Q: The target is the jacalin-type lectin domain-containing protein from barley (Hordeum vulgare subsp. vulgare), with this sequence: MSKPVKIGLWGGVGGQPRDVKHAPHRLARVEISGADAIHSIKFTYEDHAGDQHVEGAWGAPSGNKHTLDLEDTEYVTEISGTYGRWGSVSSIVTSLKFVTNNGQTIECGSAGSGGSFHVPVTHGGQITGFFGRVGDLIDAIGIYVLP

The starting minibinder is: QQEDENLSEEEREARLMQYKKLRIQLKAMIYLAVKEDDEEAEILLKVFGINKEDYERFKKFMEKNSDKFQGPQDFEQVFEEYINQ

Predicted starting complex, target first:
Amino acid sequence: MSKPVKIGLWGGVGGQPRDVKHAPHRLARVEISGADAIHSIKFTYEDHAGDQHVEGAWGAPSGNKHTLDLEDTEYVTEISGTYGRWGSVSSIVTSLKFVTNNGQTIECGSAGSGGSFHVPVTHGGQITGFFGRVGDLIDAIGIYVLP
Amino acid sequence: QQEDENLSEEEREARLMQYKKLRIQLKAMIYLAVKEDDEEAEILLKVFGINKEDYERFKKFMEKNSDKFQGPQDFEQVFEEYINQ
């Protein structure tokens, strides 16, 4: 049986670590908020036994809110984003985009002149959860991938 | 990636370099996540669509340079050093 693997972390070194309390096997819902950067993330996931758990909101929700509700056969197959300077902070997550196998997308934040990342997941792999560093904004983000 | 004939030569080259950069970044993330676990790496290579021989070459580079590259803050340096060797 596959275990979820942590991939990341994109962004800066500020804020405090945040992680799930159970190994995430299925992502059910993602909420992100922001304006020129990602202000918050909240997500619901299932562990290997199918029990649901909620993380977040990590950060301070504000700005534009975006919600991704995943159907039973729907999963996130692509995450992309940018990170870099925001005001006096040298690096934070400035934009995020999620794409599902059903073509649903959510996108938040504004791409800056800093770094970017793009992770397509194929061959039945899924993005099942997140970890990161968080203060009042999302300083850094990582993903759990279930092969 | 399909190249568009309407793009200037400079634009085409920049897109190719960005694509290479993102793929090297992903290989670095895999390496940092699994390091010496070749079985786990092979599973992730399939999931991310990464050629095994490409990854093995990159892994040898990372093993020789492991003290320099500890996380995503090092990605620009990893890209520049790897592509220029």

A: All the structures and binding changes discussed here are computational predictions, not measurements.

Q: What does Ala33Pro/Val47Ile/Phe75Trp do to the binder?

A: Predicted binding is greatly reduced, and the variant has no reliable docked position. Val47 normally rests against the target's Val121, Gly125 and Pro147 and makes backbone hydrogen bonds with Thr122, while Ala33 and Phe75 only graze the target. Proline may disrupt helix 1, or the larger side chains may not fit, but these effects cannot be separated.

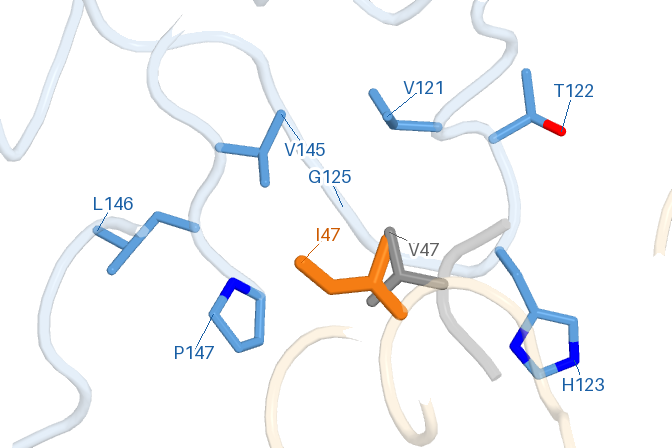
Val47Ile near the target's Val121, Thr122, Gly125 and Pro147, with the old side chain gray, the new one orange and target residues blue. The close-ups each come from a single predicted structure, whose polar contacts are dashed; only those that persist from model to model count as bonds in the text.

Q: What about Gln18Asn/Met29Lys/Lys46Glu?

A: This variant is expected to be a weaker binder. The shorter Asn18 loses the hydrogen bond to the target's Ser116. Lys29 keeps methionine's contacts with target Gly8 and Trp10 and adds a hydrogen bond to the Leu9 backbone, while Glu46 retains lysine's contacts. The lost bond or the altered charges could be responsible.

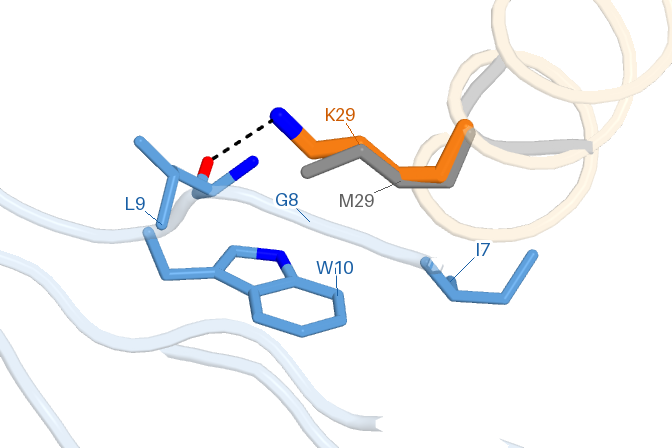
Met29Lys beside target residues Ile7, Gly8, Leu9 and Trp10.

Q: How does Met29Tyr/Gly49Leu/Pro72Trp fare?

A: The modelled interface deteriorates sharply. Tyr29 leaves the target's Gly8, lying against Ile7, Trp10 and Val119 and bonding to the His118 backbone. Leu49 reaches target His123, and Trp72 stays peripheral. However, the binder's Gln18, Gln25 and Lys46 all lose hydrogen bonds, suggesting that the added bulk shifts the binder.

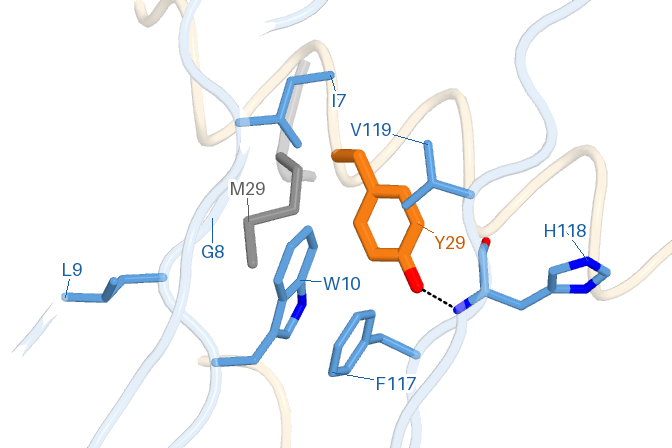
Met29Tyr among target residues including Ile7, Trp10, His118 and Val119.

Q: And Phe48Val alone?

A: Predicted binding falls steeply, with no dependable placement on the target. Phe48, in helix 2, covers a hydrophobic patch formed by the target's Ile7, Val119, Val121 and Val145. Valine is also nonpolar, but probably too short to span that surface.

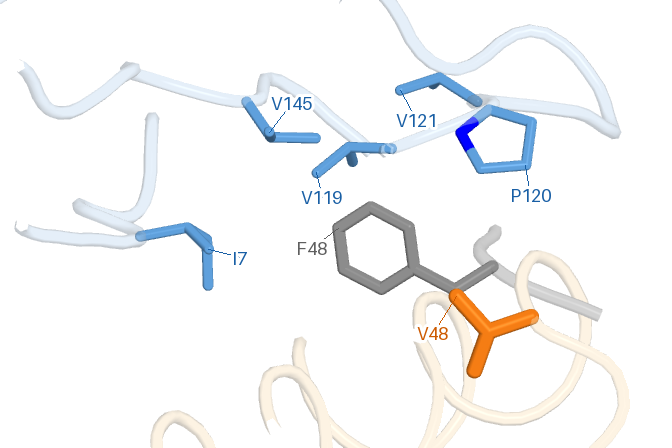
Phe48Val overlaid on the earlier design's pose, near target Ile7, Val119, Val121 and Val145.

Q: What happens with Ile43Ala?

A: The modelled interface improves, and this becomes the parent sequence. Ala43 still touches the target's Pro147. The binder's Leu44 gains contact with target Val145 and Pro147, and its Glu40 with Val5. A smaller side chain plausibly lets helix 2 settle closer.

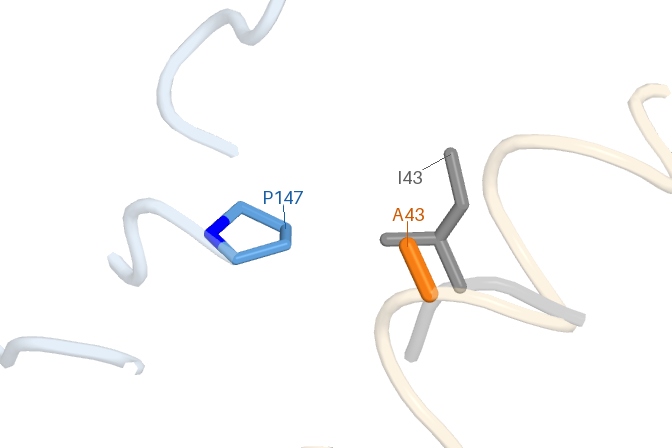
Ile43Ala next to the target's Pro147.

Q: On that background, what does Gln18Ser/Leu26Phe/Phe48Tyr do?

A: It is expected to be a much weaker binder, and its position on the target is uncertain. In the parent, Gln18 bonds to the target's Ser116, and both Leu26 and Phe48 lean on Val119. Enlarging both could crowd that patch, and tyrosine brings a hydroxyl to a nonpolar surface, though no change is tested alone.

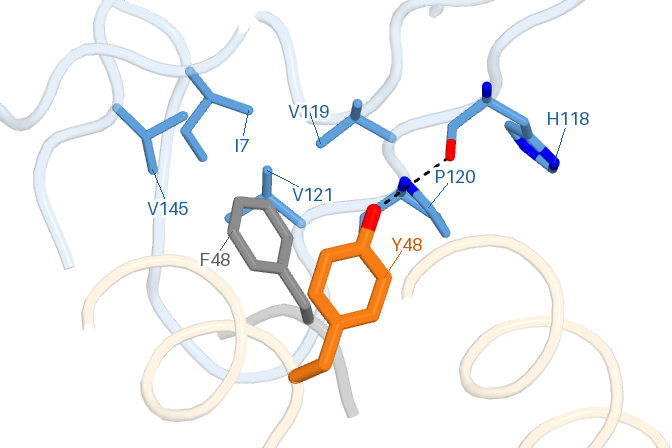
Phe48Tyr with the target's Ile7, Val119, Val121 and Val145.

Q: How about Leu22Asp/Gly49Asn/Lys64Glu?

A: Predicted binding is improved, so all three changes pass into the parent sequence. Asp22 in helix 1 gives up leucine's packing against the target's Phe117 and His118, Asn49 only brushes Thr122 and His123, and Glu64 makes no lasting contact. Elsewhere, the binder's Gln18 gains a bond to the target's Ser116 backbone and Phe48 reaches Val121, but Gln25 and Lys46 lose bonds. These contacts do not clearly explain the gain.

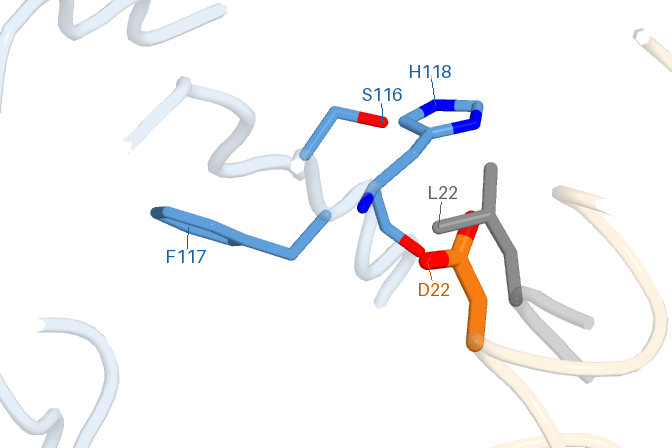
Leu22Asp beside the target's Ser116, Phe117 and His118.

Q: What is the effect of Phe48Leu?

A: The modelled interface deteriorates. Of the target patch that phenylalanine covers, leucine holds only Val145, and the binder's Leu26 also loses target Val119. As with valine, hydrophobicity alone seems insufficient without the ring's breadth.

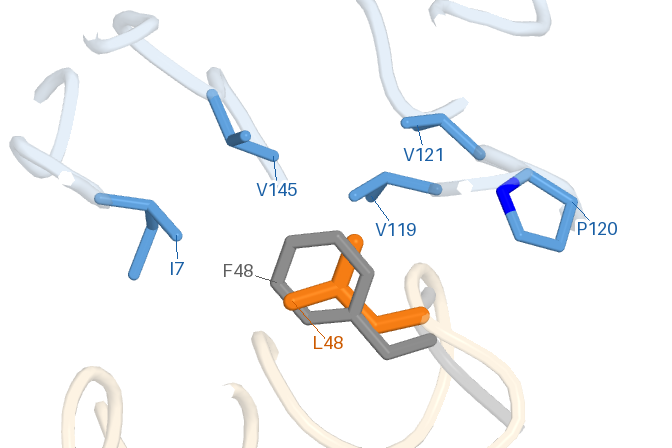
Phe48Leu facing target Ile7, Val119, Val121 and Val145.

Q: And Met29Asp?

A: Predicted binding is reduced. Met29, in helix 1, lies across the target's Ile7, Gly8 and Trp10. Aspartate keeps Ile7 and bonds to the Gly8 backbone but no longer reaches Trp10, and the binder's Gln18 and Glu40 lose contacts too. Although binder Gln25 now meets Trp10, a short, charged side chain seems a poor replacement on this largely nonpolar surface.

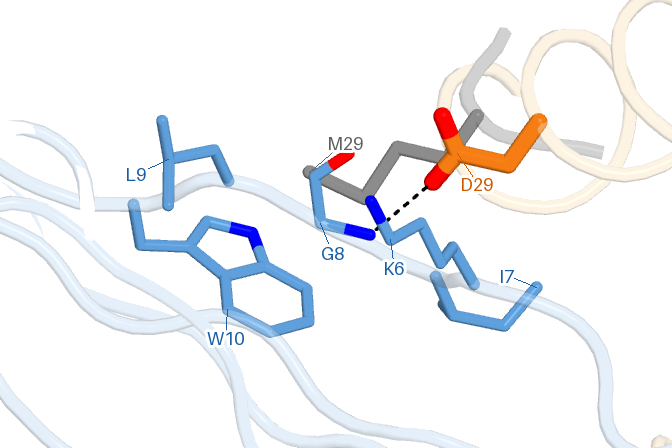
Met29Asp near the target's Ile7, Gly8 and Trp10.

Q: What does Phe75Ser do?

A: Predicted binding is essentially unchanged, and the parent sequence stays. Phe75, in helix 4, only skims the target's Gly8 and Leu9, and serine makes no persistent contact. This ring apparently contributes little to the interface.

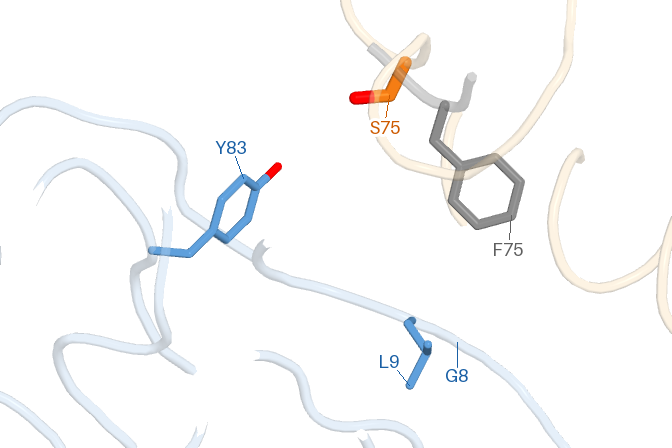
Phe75Ser with target residues Gly8, Leu9 and Tyr83.

Q: How does Lys46Glu/Asn49His/Glu76Val compare?

A: A much weaker binder is expected. Lys46 lies against the target's His123 and bonds to it through the binder's backbone, whereas Glu46 loses both interactions. His49 and Val76 have little or no contact, and binder Gln18 loses its bond to the target's Ser116 backbone. Glu46 kept its contacts in an earlier variant, so it cannot simply take the blame.

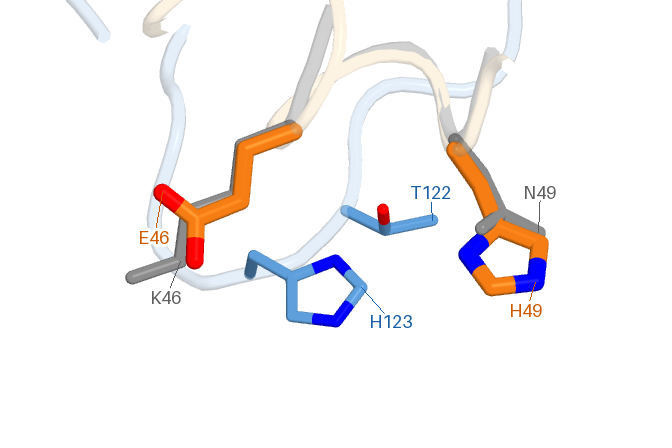
Lys46Glu and Asn49His beside the target's Thr122 and His123.

Q: What about Asp22Glu/Glu36Asp/Glu76Asp?

A: The modelled interface improves, making this the new parent sequence. With an extra methylene, Glu22 hydrogen-bonds to the target's Ser116 and packs along Ser116, Phe117 and His118, which aspartate hardly reaches. The binder's Gln25 also gains a bond to target Tyr83, and its Val34 meets Val5, although Phe48 slips off Val121. Asp36 and Asp76 make no stable contact, so Glu22 is the likeliest contributor, though it is not isolated here.

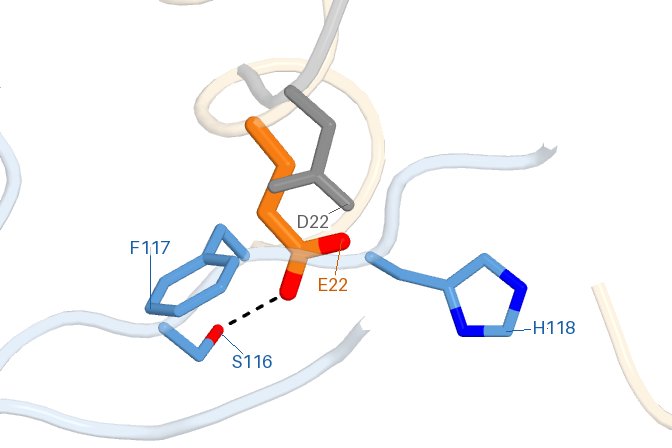
Asp22Glu alongside target Ser116, Phe117 and His118.

Q: From there, what does Met29Asp/Lys35Pro/Phe48Leu do?

A: Predicted binding is greatly reduced. Asp29 bonds to the target's Gly8 backbone but abandons Leu9 and Trp10, while Leu48 keeps only Ile7. Pro35 sits in a loop with no regular target contact. The changes at 29 and 48 are each unfavorable alone, so both probably contribute.

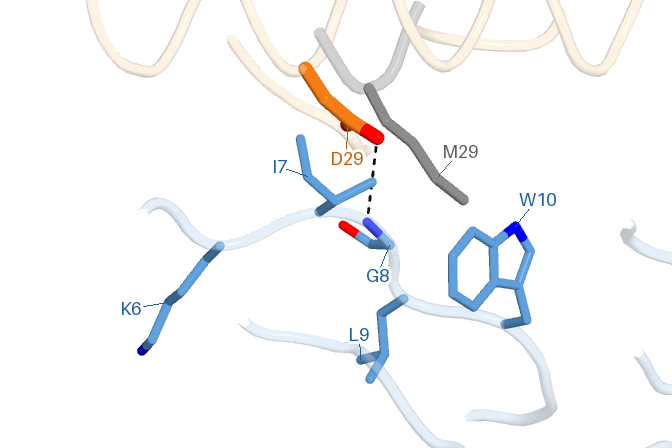
Met29Asp with the target's Ile7, Gly8, Leu9 and Trp10.

Q: And Glu22Asp/Gln25Tyr/Ala43Ser?

A: The modelled interface deteriorates markedly. Asp22 loses the bond to the target's Ser116 and the neighboring packing, and Tyr25 fails to replace glutamine's bond to target Tyr83. Ser43 still touches target Pro147. The weakened attachment of helix 1 is a plausible cause.

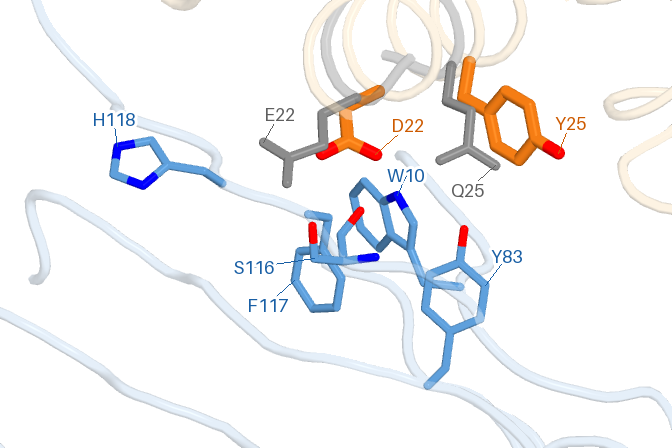
Glu22Asp and Gln25Tyr near target Trp10, Tyr83, Ser116, Phe117 and His118.

Q: What happens with Glu3Asn?

A: Predicted binding stays about the same, and the change is not kept. Position 3 is in a loop at the binder's N terminus, where neither side chain holds any contact with the target.

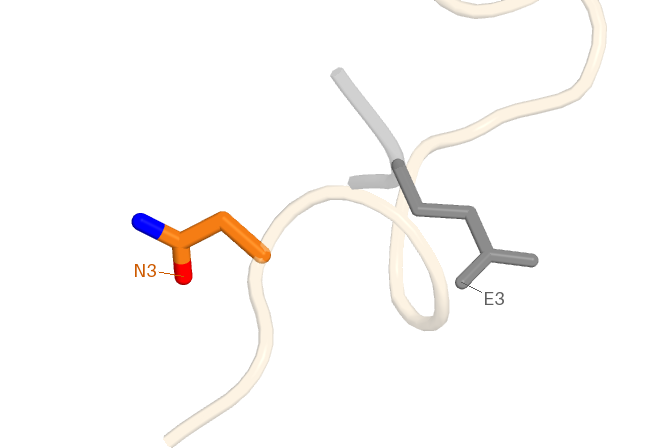
Glu3Asn with the old binder overlaid on the new pose and no target residue close enough to draw.

Q: How does Met29Asp alone fare in the current parent sequence?

A: It is expected to be a far weaker binder. Aspartate touches the target's Ile7 and Gly8 and bonds to the Gly8 backbone, but loses Leu9 and Trp10. The binder's Gln25 also lets go of target Tyr83, and its Leu44 of Val145. The penalty is larger than before, perhaps because methionine covers more of the target in this parent.

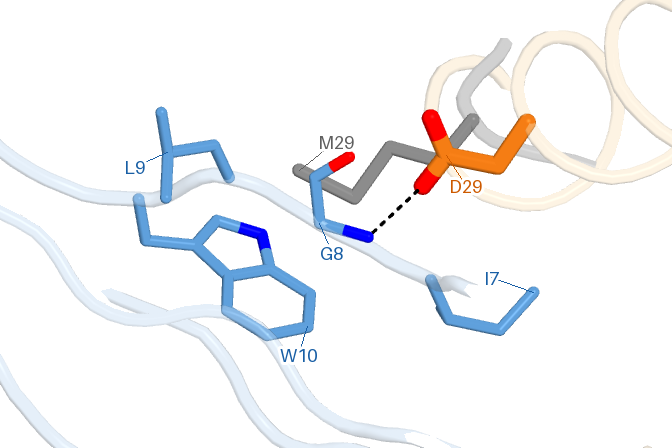
Met29Asp against target residues Ile7 through Trp10.

Q: What about Glu22Tyr?

A: Predicted binding is reduced. Tyrosine keeps the bond to the target's Ser116 and the packing along Ser116 to His118, so local contacts do not explain the drop. Elsewhere the binder gains some contacts and loses others, with its Gln25 switching from target Tyr83 to Trp10 and its Val34 leaving Val5. The ring may nudge it into a less favorable position.

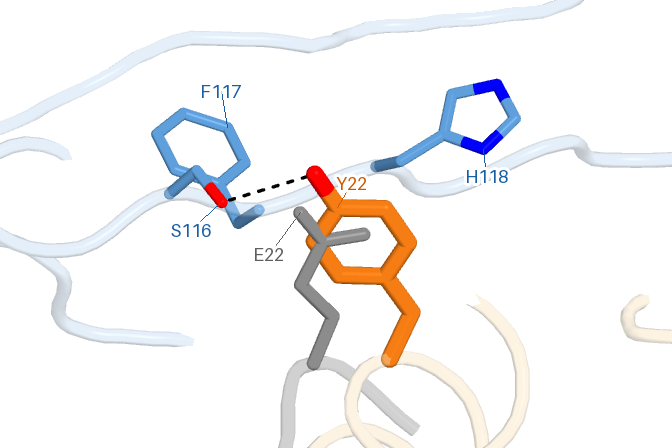
Glu22Tyr beside the target's Ser116, Phe117 and His118.

Q: And Glu22Asp by itself?

A: The modelled interface deteriorates. Aspartate carries the same charge but loses the bond to the target's Ser116 and scarcely touches Phe117 or His118. New bonds from the binder's Gln25 do not compensate. This isolates the advantage of glutamate over aspartate, which probably comes from its reach.

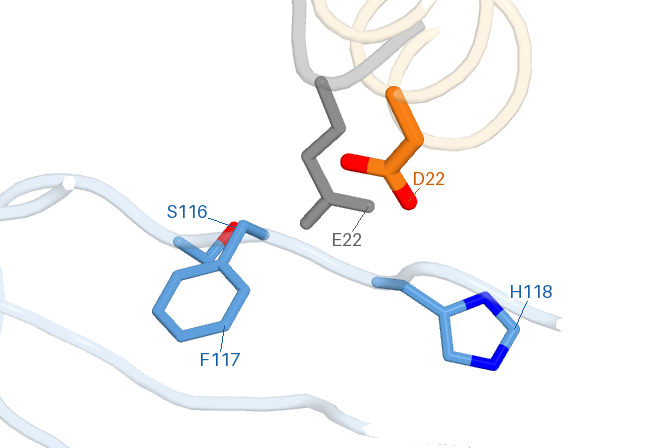
Glu22Asp next to target Ser116, Phe117 and His118.

Q: Which design comes out best overall?

A: The one carrying Leu22Glu/Glu36Asp/Ile43Ala/Gly49Asn/Lys64Glu/Glu76Asp. Its predicted binding is greatly improved over the start, and its interface is modelled with confidence. Its sequence is: QQEDENLSEEEREARLMQYKKERIQLKAMIYLAVKDDDEEAEALLKVFNINKEDYERFKKFMEENSDKFQGPQDFDQVFEEYINQ

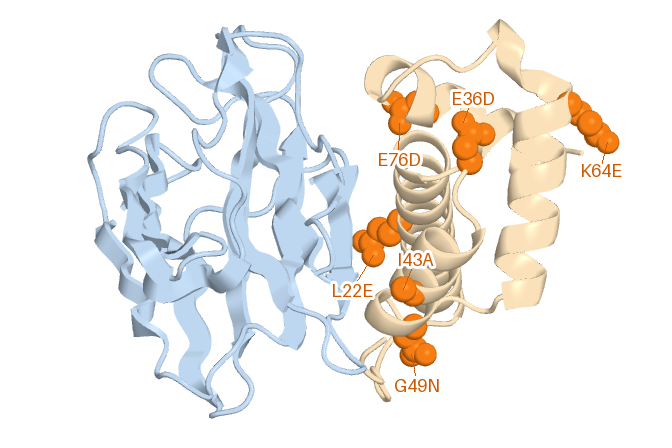
The whole final complex, with the target pale blue, the binder pale orange and side chains that differ from the start as orange spheres.

Q: What does this target want from a binder?

A: The predictions favor broad nonpolar coverage by helices 1 and 2, with hydrogen bonds alongside. Binder position 48 prefers phenylalanine over the target's Ile7, Val119 and Val145, and position 29 suits a long, uncharged methionine across Ile7 to Trp10. A small alanine at 43 appears to let the binder's Leu44 settle onto target Val5, Val145 and Pro147. Position 22 prefers glutamate, long enough to bond to the target's Ser116 and lie along Phe117 and His118.

The best model also keeps the binder's Gln18 and Gln25 bonded to target Ser116 and Tyr83, and the backbone of its Lys46 and Val47 bonded around Thr122 and His123, although these positions are never changed alone. Binder positions 3 and 75 tolerate the substitutions tried. The predictions argue against smaller aliphatic residues at 48, aspartate at 29, and replacing Glu22 with either the shorter aspartate or the bulkier tyrosine.